# Reshaping a minibinder against a TY-Chap domain

The surface this binder covers is a mostly helical face of a TY-Chap central domain-containing protein from Propionibacteriales. It holds a hydrophobic patch bordered by acidic side chains, and extends to the end of the chain. The binder has 88 residues in three helices.

Target: MNKQAEWLTAYVEKCMKEGWGGSMEAPNCFGDIVSFRSGTTECTVRAEDDWPMMVRVMATAVQDARLSLKLLREINEINSSSRVANVWWNDGSVVVECSLFAEAVDGSSLSSACWHVSQVANDIGIGFAAMYDGSTPYAPYTSDSEEAA

Starting binder: NEEDRRIRRLHRRLLKKYLKELREALAALPKSNKLFRKHARHFIKKSKKYLAALKIEGETEEQARRRRRRTRRHIRLAIAILKRVRSQ

The two are predicted to dock like this:
């Protein structure tokens, strides 16, 4: 990782550790990746050592999802109305992503990207898991009556 | 057996409860909310399917175990989707 990518990584870690609202769990930082749980989703933020330099915010909405034309059409519908985030399927995973140019990254823009990406991922994950025989990275919270089921 | 009969009664009660709640949630969603309306309709369809499956007689132990697992998974996901829909 070059000096610019190392600086950007450190800056991303700072922005993430200084926190944004109480809607996300505290982030874990390891290597060049910052990760956190949001509801049923696993979310990551990474400074990329590439040109142009980007910070990539990603959330895994569902794993092991069966690929079908129906799934791809639903993804296309989401993408056609999404202003901030892209959704795609690859190798069983449905992923929501937003990339920021390094010059645009600060606490506010990163917080907004994380919120939007995680919200889209949480909006689609449970339904996609049910419809396409997948699973969410984290199980939905359950009550005692649900445990008895 | 007695344990399976108890679980069938529980699953029937929960499926009926959440089917009603899903119908109410779908009715409350704006028609423009295509995502959640589509997902709610799917859960309604599956809840009806799992209710019908509780009436099947003569299941092997393995078939009953699979039904209980599938039904529990469905109920948990239905509760979770209702939570998302209601937060819209």
């Amino acid at each position: 990782m070059n000096k610019q990518a190392e600086w950007l990584t450190a800056y991303v870690e700072k922005c993430m550790k200084e926190g944004w609202g109480g809607s996300m769990e505290a982030p874990n930082c390891f290597g060049d990746i910052v990760s956190f749980r949001s509801g049923t989703t696993e979310c990551t933020v990474r400074a990329e050592d590439d040109w142009p330099m980007m910070v990539r915010v990603m959330a895994t909405a569902v794993q092991d999802a069966r690929l079908s034309l129906k799934l791809l059409r639903e993804i296309n519908e989401i993408n056609s109305s999404s202003r901030v985030a892209n959704v795609w399927w690859n190798d069983g995973s449905v992923v929501v992503e937003c990339s920021l140019f390094a010059e645009a990254v600060d606490g506010s823009s990163l917080s907004s990207a994380c919120w939007h990406v995680s919200q889209v991922a949480n909006d689609i994950g449970i339904g996609f898991a049910a419809m396409y025989d997948g699973s969410t990275p984290y199980a939905p919270y359950t009550s005692d009556s649900e445990e008895a089921a | 057996n007695e344990e399976d009969r108890r679980i069938r009664r529980l699953h029937r009660r929960l499926l009926k409860k959440y089917l009603k709640e899903l119908r109410e949630a779908l009715a409350a969603l704006p028609k423009s909310n295509k995502l959640f309306r589509k997902h709610a309709r799917h859960f309604i369809k599956k809840s009806k399917k799992y209710l019908a499956a509780l009436k099947i007689e003569g299941e092997t132990e393995e078939q009953a175990r699979r039904r209980r697992r599938r039904t529990r998974r469905h109920i948990r996901l239905a509760i979770a989707i209702l939570k998302r829909v209601r937060s819209q």

All structures and binding effects here are computed estimates, still to be confirmed by experiment. Each round makes swaps in the working design, the best binder so far.

## Round 1: phenylalanine in place of His42, glycine in place of Ala80

Is this variant a poorer binder than the starting design?

Prediction: No, a better one. On helix 2, His42 rests on the target's Met131, while Phe42 also covers Ala130, a plausible fit of a nonpolar ring to a nonpolar surface. On helix 3, Gly80 gives up most of alanine's contact with target Ile126 and Pro140. The binder's Lys38 gains a salt bridge to target Glu74. Both swaps carry forward, with the credit undivided.

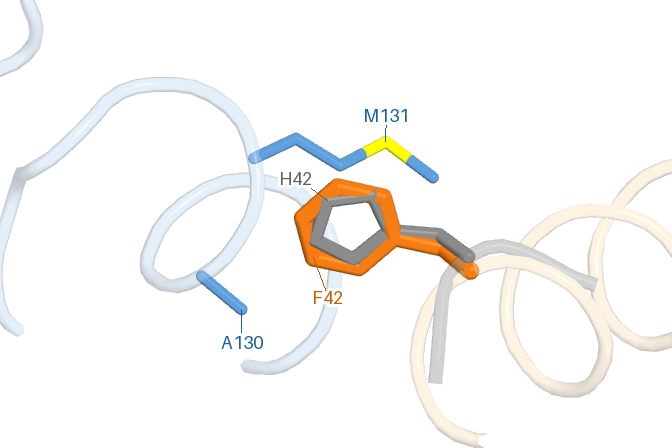
Phenylalanine in place of His42 near target Ala130 and Met131, with the old side chain gray, the new one orange and target residues blue. Throughout, dashed lines are the polar contacts of just the one model drawn; the text counts only contacts that most of the models share.

## Round 2: arginine in place of Leu10, lysine in place of Arg84

May I ask whether these swaps are bad news for binding?

Prediction: Neither good nor bad. Arg10, on helix 1, only grazes target Ala149, where leucine packs. Lys84, on helix 3, loses target Asn122 but keeps the salt bridge to Asp123, which may be enough. The working design stays.

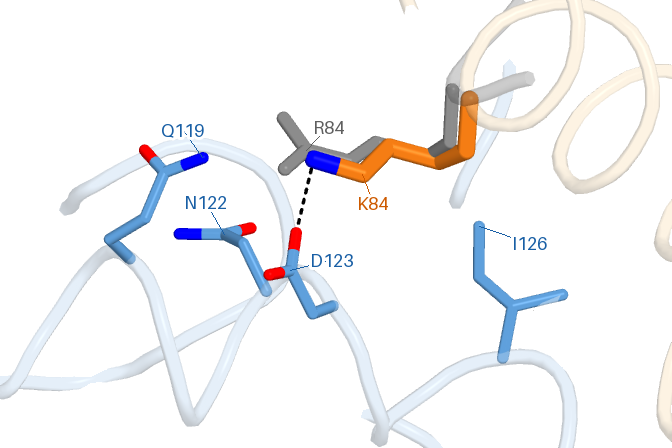
Lysine in place of Arg84, with target Gln119, Asn122, Asp123 and Ile126.

## Round 3: lysine in place of Arg73, tyrosine in place of Arg84

Is it correct to say that this variant outperforms the working design?

Prediction: Incorrect; it underperforms badly and is dropped. In the working design, Arg73 on helix 3 hydrogen-bonds to the target backbone at Ala129 and Gly134, and Arg84 pairs with target Asp123. The variant cannot be placed reliably, so its contacts offer no explanation.

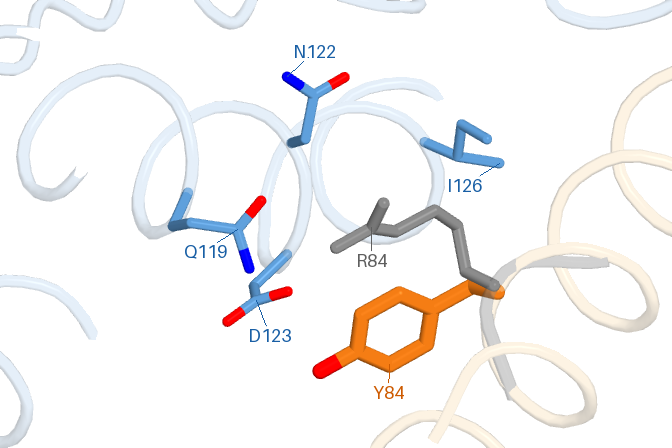
Tyrosine in place of Arg84, laid onto the working design's pose near target Asn122 and Asp123.

## Round 4: glutamine in place of Arg73, tryptophan in place of Leu77

Does this variant bind more poorly than the working design?

Prediction: No, about equally. The shorter Gln73 loses arginine's backbone hydrogen bonds. One turn along helix 3, Trp77 keeps leucine's contacts with target Ile126 and Ala130 and adds Ala129 and Pro140. The broader packing may offset the lost bonds. Neither swap is kept.

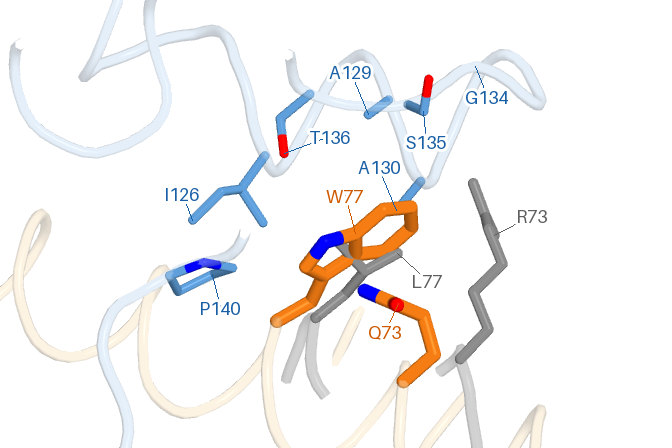
Tryptophan in place of Leu77 and glutamine in place of Arg73, near target Ile126, Ala129, Ala130, Gly134 and Pro140.

## Round 5: arginine in place of Leu10, phenylalanine in place of His39

Are these swaps bad news for binding?

Prediction: No, good news. His39, on helix 2, lies against target Gly127 and Phe128; Phe39 also reaches Ile124 and Met131. Glycine's lack of a side chain probably leaves room for a flat ring among these hydrophobic neighbors. Arg10 trades packing on target Ala149 for a hydrogen bond to the Ala148 backbone. Both swaps join the working design.

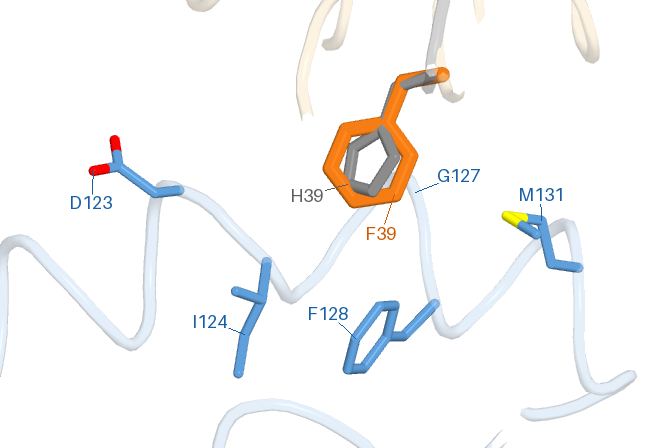
Phenylalanine in place of His39, with target Ile124, Gly127, Phe128 and Met131.

## Round 6: arginine in place of Lys34, lysine in place of Arg65

Would it be correct to say that this variant outperforms the working design?

Prediction: Incorrect; the two are on par. Arg34, on helix 2, forms a salt bridge to target Glu77 that lysine lacks, perhaps too exposed to water to add much. Position 65, on helix 3, has no lasting target contact either way. The working design is unchanged.

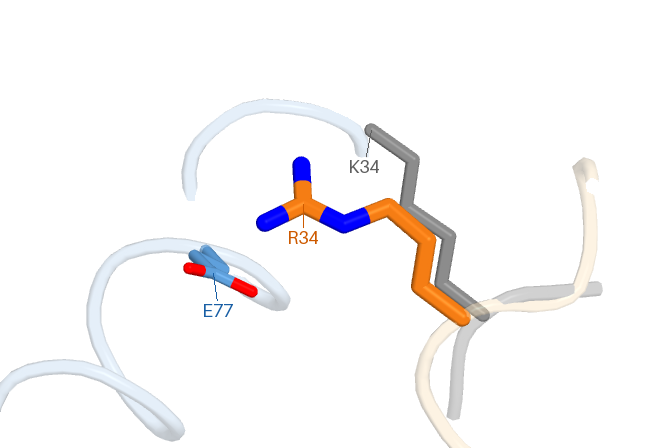
Arginine in place of Lys34, with target Glu77.

## Round 7: histidine in place of Arg10 and Phe36, valine in place of Ile81, arginine in place of Gln88

Is this variant a poorer binder than the working design?

Prediction: Yes, a poorer one, and it is set aside. His10 packs against target Ala148 and Ala149 but loses arginine's hydrogen bond. The smaller Val81, on helix 3, nearly lets go of target Ile126. Either loss could matter. Position 36 on helix 2 still rests on target Asp123, and terminal position 88 still only brushes it.

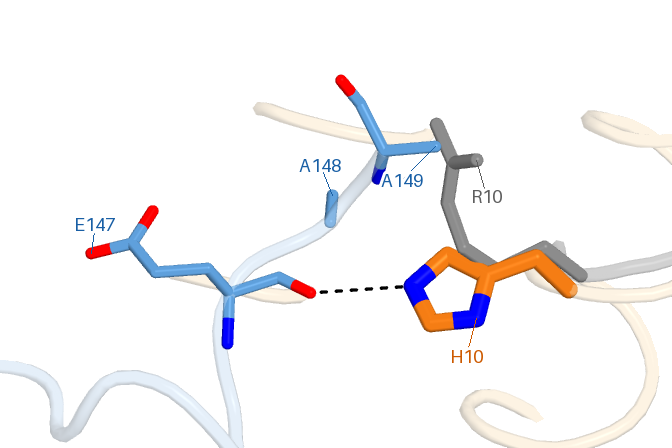
Histidine in place of Arg10, with target Glu147, Ala148 and Ala149.

## Round 8: histidine in place of Phe36, valine in place of Ile75 and Leu77, asparagine in place of Ile79

If you don't mind my asking, are these swaps bad news for binding?

Prediction: Yes, very bad news. Leu77 lies on target Ile126, Ala130 and Pro140, whereas Val77 scarcely reaches Ile126. Val75 loosens contact with target Ala149, and the binder's Arg73 loses its bond to target Gly134. His36 gains a hydrogen bond to the target's Asp123 backbone and Asn79 settles against Glu146, but these apparently cannot offset the thinner packing along helix 3. Nothing is kept.

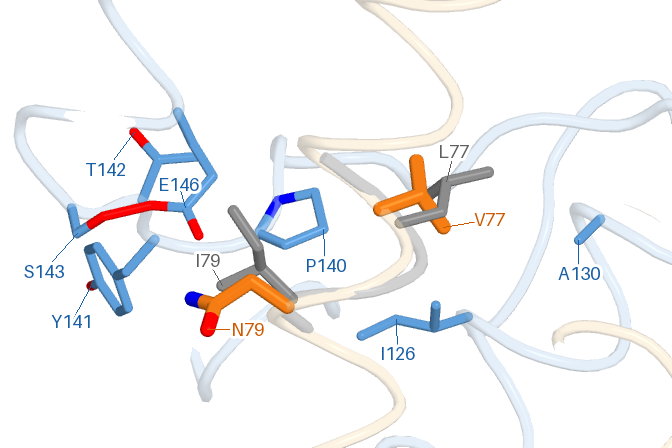
Asparagine in place of Ile79 and valine in place of Leu77, near target Ile126, Ala130, Pro140 and Glu146.

## Round 9: leucine in place of Phe36, methionine in place of Phe39, tyrosine in place of Arg73, leucine in place of Ile75

Is it correct that this variant outperforms the working design?

Prediction: Incorrect; it falls far behind and is discarded. Each swap gives something up on the target: Leu36 loses Asp123, Met39 loses Met131, Tyr73 loses the hydrogen bond to Gly134, and Leu75 loses Ala149. The damage may be cumulative.

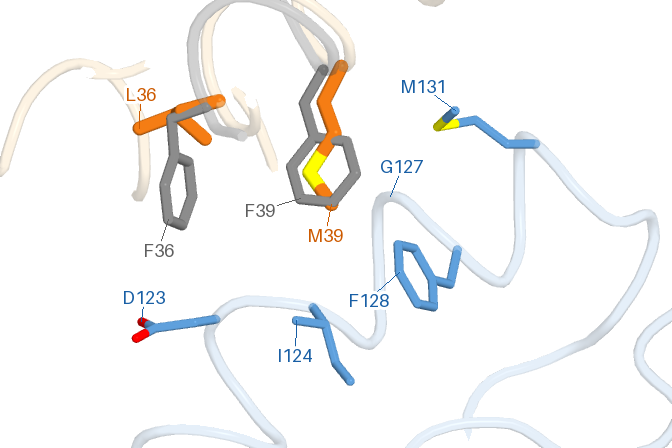
Methionine in place of Phe39 and leucine in place of Phe36, near target Asp123, Ile124, Gly127, Phe128 and Met131.

## Round 10: serine in place of Arg10, methionine in place of Phe39

Is this variant a weaker binder than the working design?

Prediction: Yes, weaker. The short Ser10 loses the hydrogen bond to target Ala148. Met39 keeps target Ile124, Gly127 and Phe128 but again misses Met131, suggesting that a flexible chain covers this patch less fully than a ring. Arg10 and Phe39 remain.

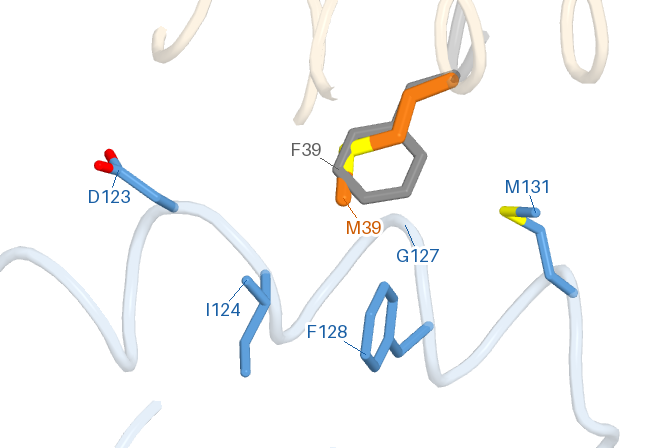
Methionine in place of Phe39, with target Ile124, Gly127, Phe128 and Met131.

## Round 11: tyrosine in place of Arg13, tryptophan in place of Phe42

Do these swaps spell bad news for binding?

Prediction: Yes, very bad news, and both are dropped. Tyrosine lacks the charge that pairs Arg13, on helix 1, with target Glu147. Tryptophan may be too bulky where Phe42 meets target Ala130 and Met131. No dependable pose emerges to test either idea.

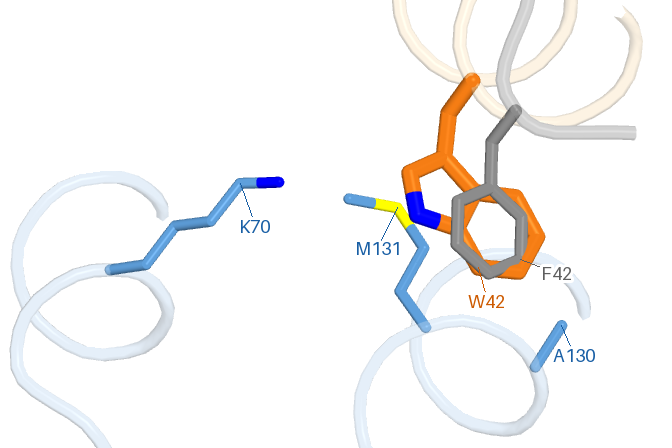
Tryptophan in place of Phe42, with target Lys70, Ala130 and Met131.

## Round 12: tyrosine in place of Leu35, methionine in place of Phe43

Is it fair to say that this variant outperforms the working design?

Prediction: No, it underperforms by a wide margin. Leu35 skims target Glu74, Ile124 and Phe128, whereas Tyr35 leans on target Ile78. Met43 largely loses phenylalanine's contact with target Ala130. The binder shifts position, perhaps because the reshaped helix 2 no longer sits in its old place. Neither swap is kept.

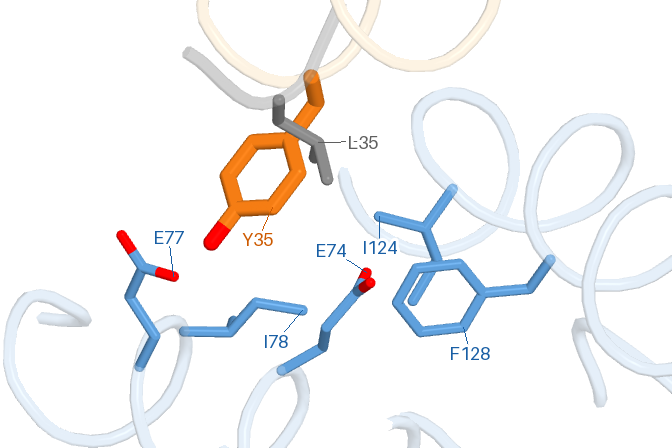
Tyrosine in place of Leu35, with target Glu74, Glu77, Ile78, Ile124 and Phe128.

## Round 13: arginine in place of Lys34, leucine in place of Arg76, phenylalanine in place of Ile81, tyrosine in place of Arg84

Is this variant a poorer binder than the working design?

Prediction: No, a better one. On helix 3, Arg76 hardly meets target Pro140, while Leu76 nestles against Tyr141, Ser145, Glu146 and Ala149. Tyr84 trades a salt bridge for hydrogen bonds to target Gln119 and Asp123, and rests on Asn122 and Asp123. Arg34 again pairs with target Glu77, while Phe81 makes less contact with Ile126 than isoleucine does. The binder's Arg72 also gains bonds to target Glu146.

All four swaps carry forward. Leu76 and Tyr84 are plausible contributors, though neither is isolated. Tyr84 also features in round 3, so its value may depend on the accompanying residues.

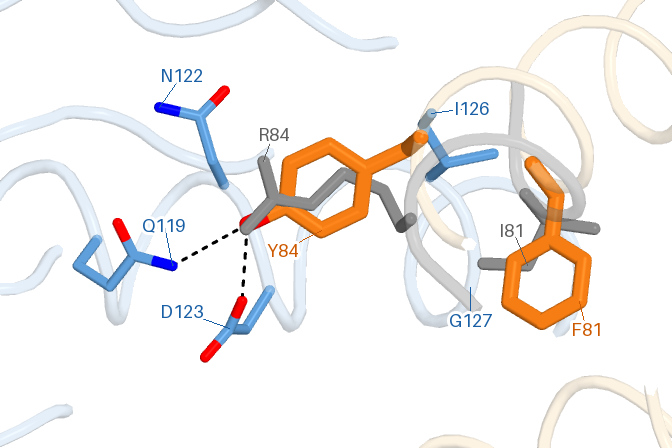
Tyrosine in place of Arg84 and phenylalanine in place of Ile81, near target Gln119, Asn122, Asp123 and Ile126.

## Round 14: tryptophan in place of Leu14, glutamate in place of Leu35, alanine in place of Gly80, methionine in place of Phe81

May I ask whether this set is bad news for binding?

Prediction: Yes, very bad news, and it is discarded. In the working design, Leu14 on helix 1 rests on target Ala149, Leu35 grazes Asp123 and Ile124, and Gly80 and Phe81 brush Ile126. Glu35 might be repelled by the nearby acids, but with no reliable pose the cause stays open.

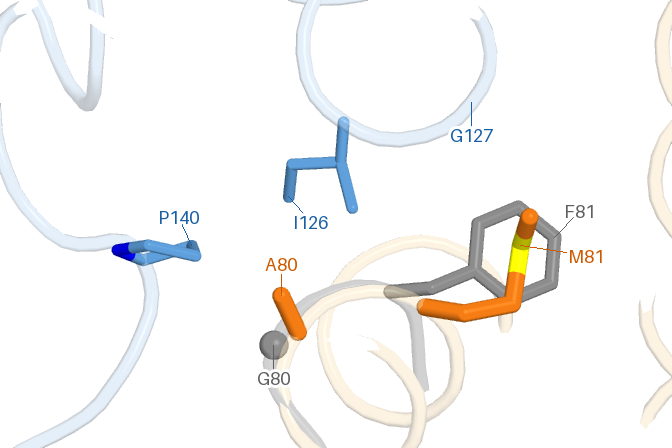
Alanine in place of Gly80 and methionine in place of Phe81, laid onto the working design's pose near target Ile126, Gly127 and Pro140.

## Round 15: leucine in place of Lys38, tyrosine in place of Phe42

Is it correct to say that this variant outperforms the working design?

Prediction: Incorrect; it performs on par. Leu38 exchanges the salt bridge to target Glu74 for packing on Glu74 and Met131. Tyr42 preserves the ring's contacts and adds a hydrogen bond to the target's Ala130 backbone. Gains and losses may cancel, and the working design stands.

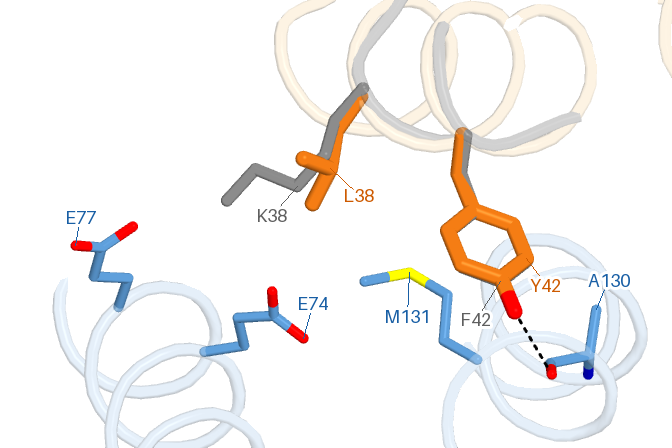
Tyrosine in place of Phe42 and leucine in place of Lys38, near target Glu74, Ala130 and Met131.

## Round 16: tyrosine in place of Phe36 and Lys38, arginine in place of Phe39, asparagine in place of Lys83

Does this variant bind more poorly than the working design?

Prediction: Yes, far more poorly, and it is dropped. Arg39 would put a charge on the target's hydrophobic patch, and Tyr38 cannot form lysine's salt bridge to target Glu74. Phe36 ordinarily rests on target Asp123, and Lys83 on helix 3 just brushes Thr142. The variant has no trustworthy pose, so blaming Arg39 remains an inference.

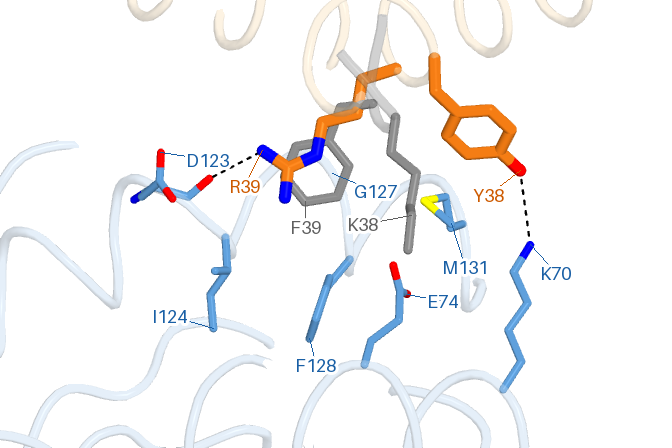
Arginine in place of Phe39 and tyrosine in place of Lys38, near target Glu74, Ile124, Gly127, Phe128 and Met131.

## The final design

The best design comes from round 13 and combines the swaps of rounds 1, 5 and 13. Its interface is modelled with confidence, and it is predicted to bind far better than the start.

Final binder: NEEDRRIRRRHRRLLKKYLKELREALAALPKSNRLFRKFARFFIKKSKKYLAALKIEGETEEQARRRRRRTRRHILLAIGFLKYVRSQ

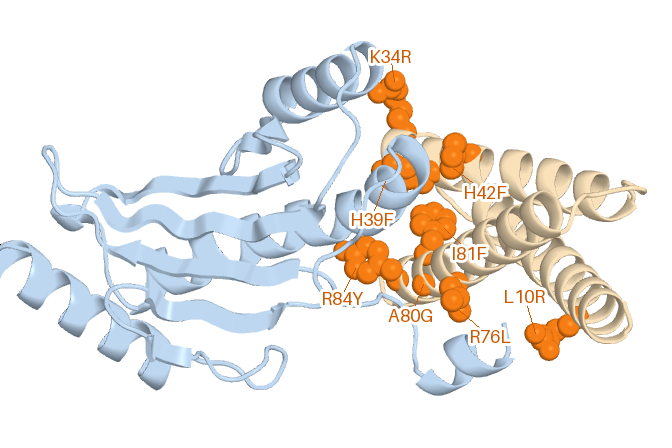
The final complex, with the target pale blue, the binder pale orange and side chains that differ from the start as orange spheres.

## What this target wants from a binder

The predictions favor a nonpolar center over the target's stretch from Ile124 to Met131: phenylalanines at binder positions 39, 42 and 43, and leucine at 77. Tyrosine at 42 and tryptophan at 77 appear tolerable alongside their partner swaps. Leu14 and Leu76 cover the target's chain end.

Around that center, they favor hydrogen-bond donors. Binder Arg10 and Arg73 reach the target backbone, Tyr84 meets target Gln119 and Asp123, and Arg72 engages target Glu146. The salt bridges from binder positions 34 and 38 seem less important.

The predictions argue against methionine or a charge at 39, shorter side chains at 10 and 77, and extra bulk at 35 or tryptophan at 42. Because every round changes several residues, each preference is an inference from combined swaps.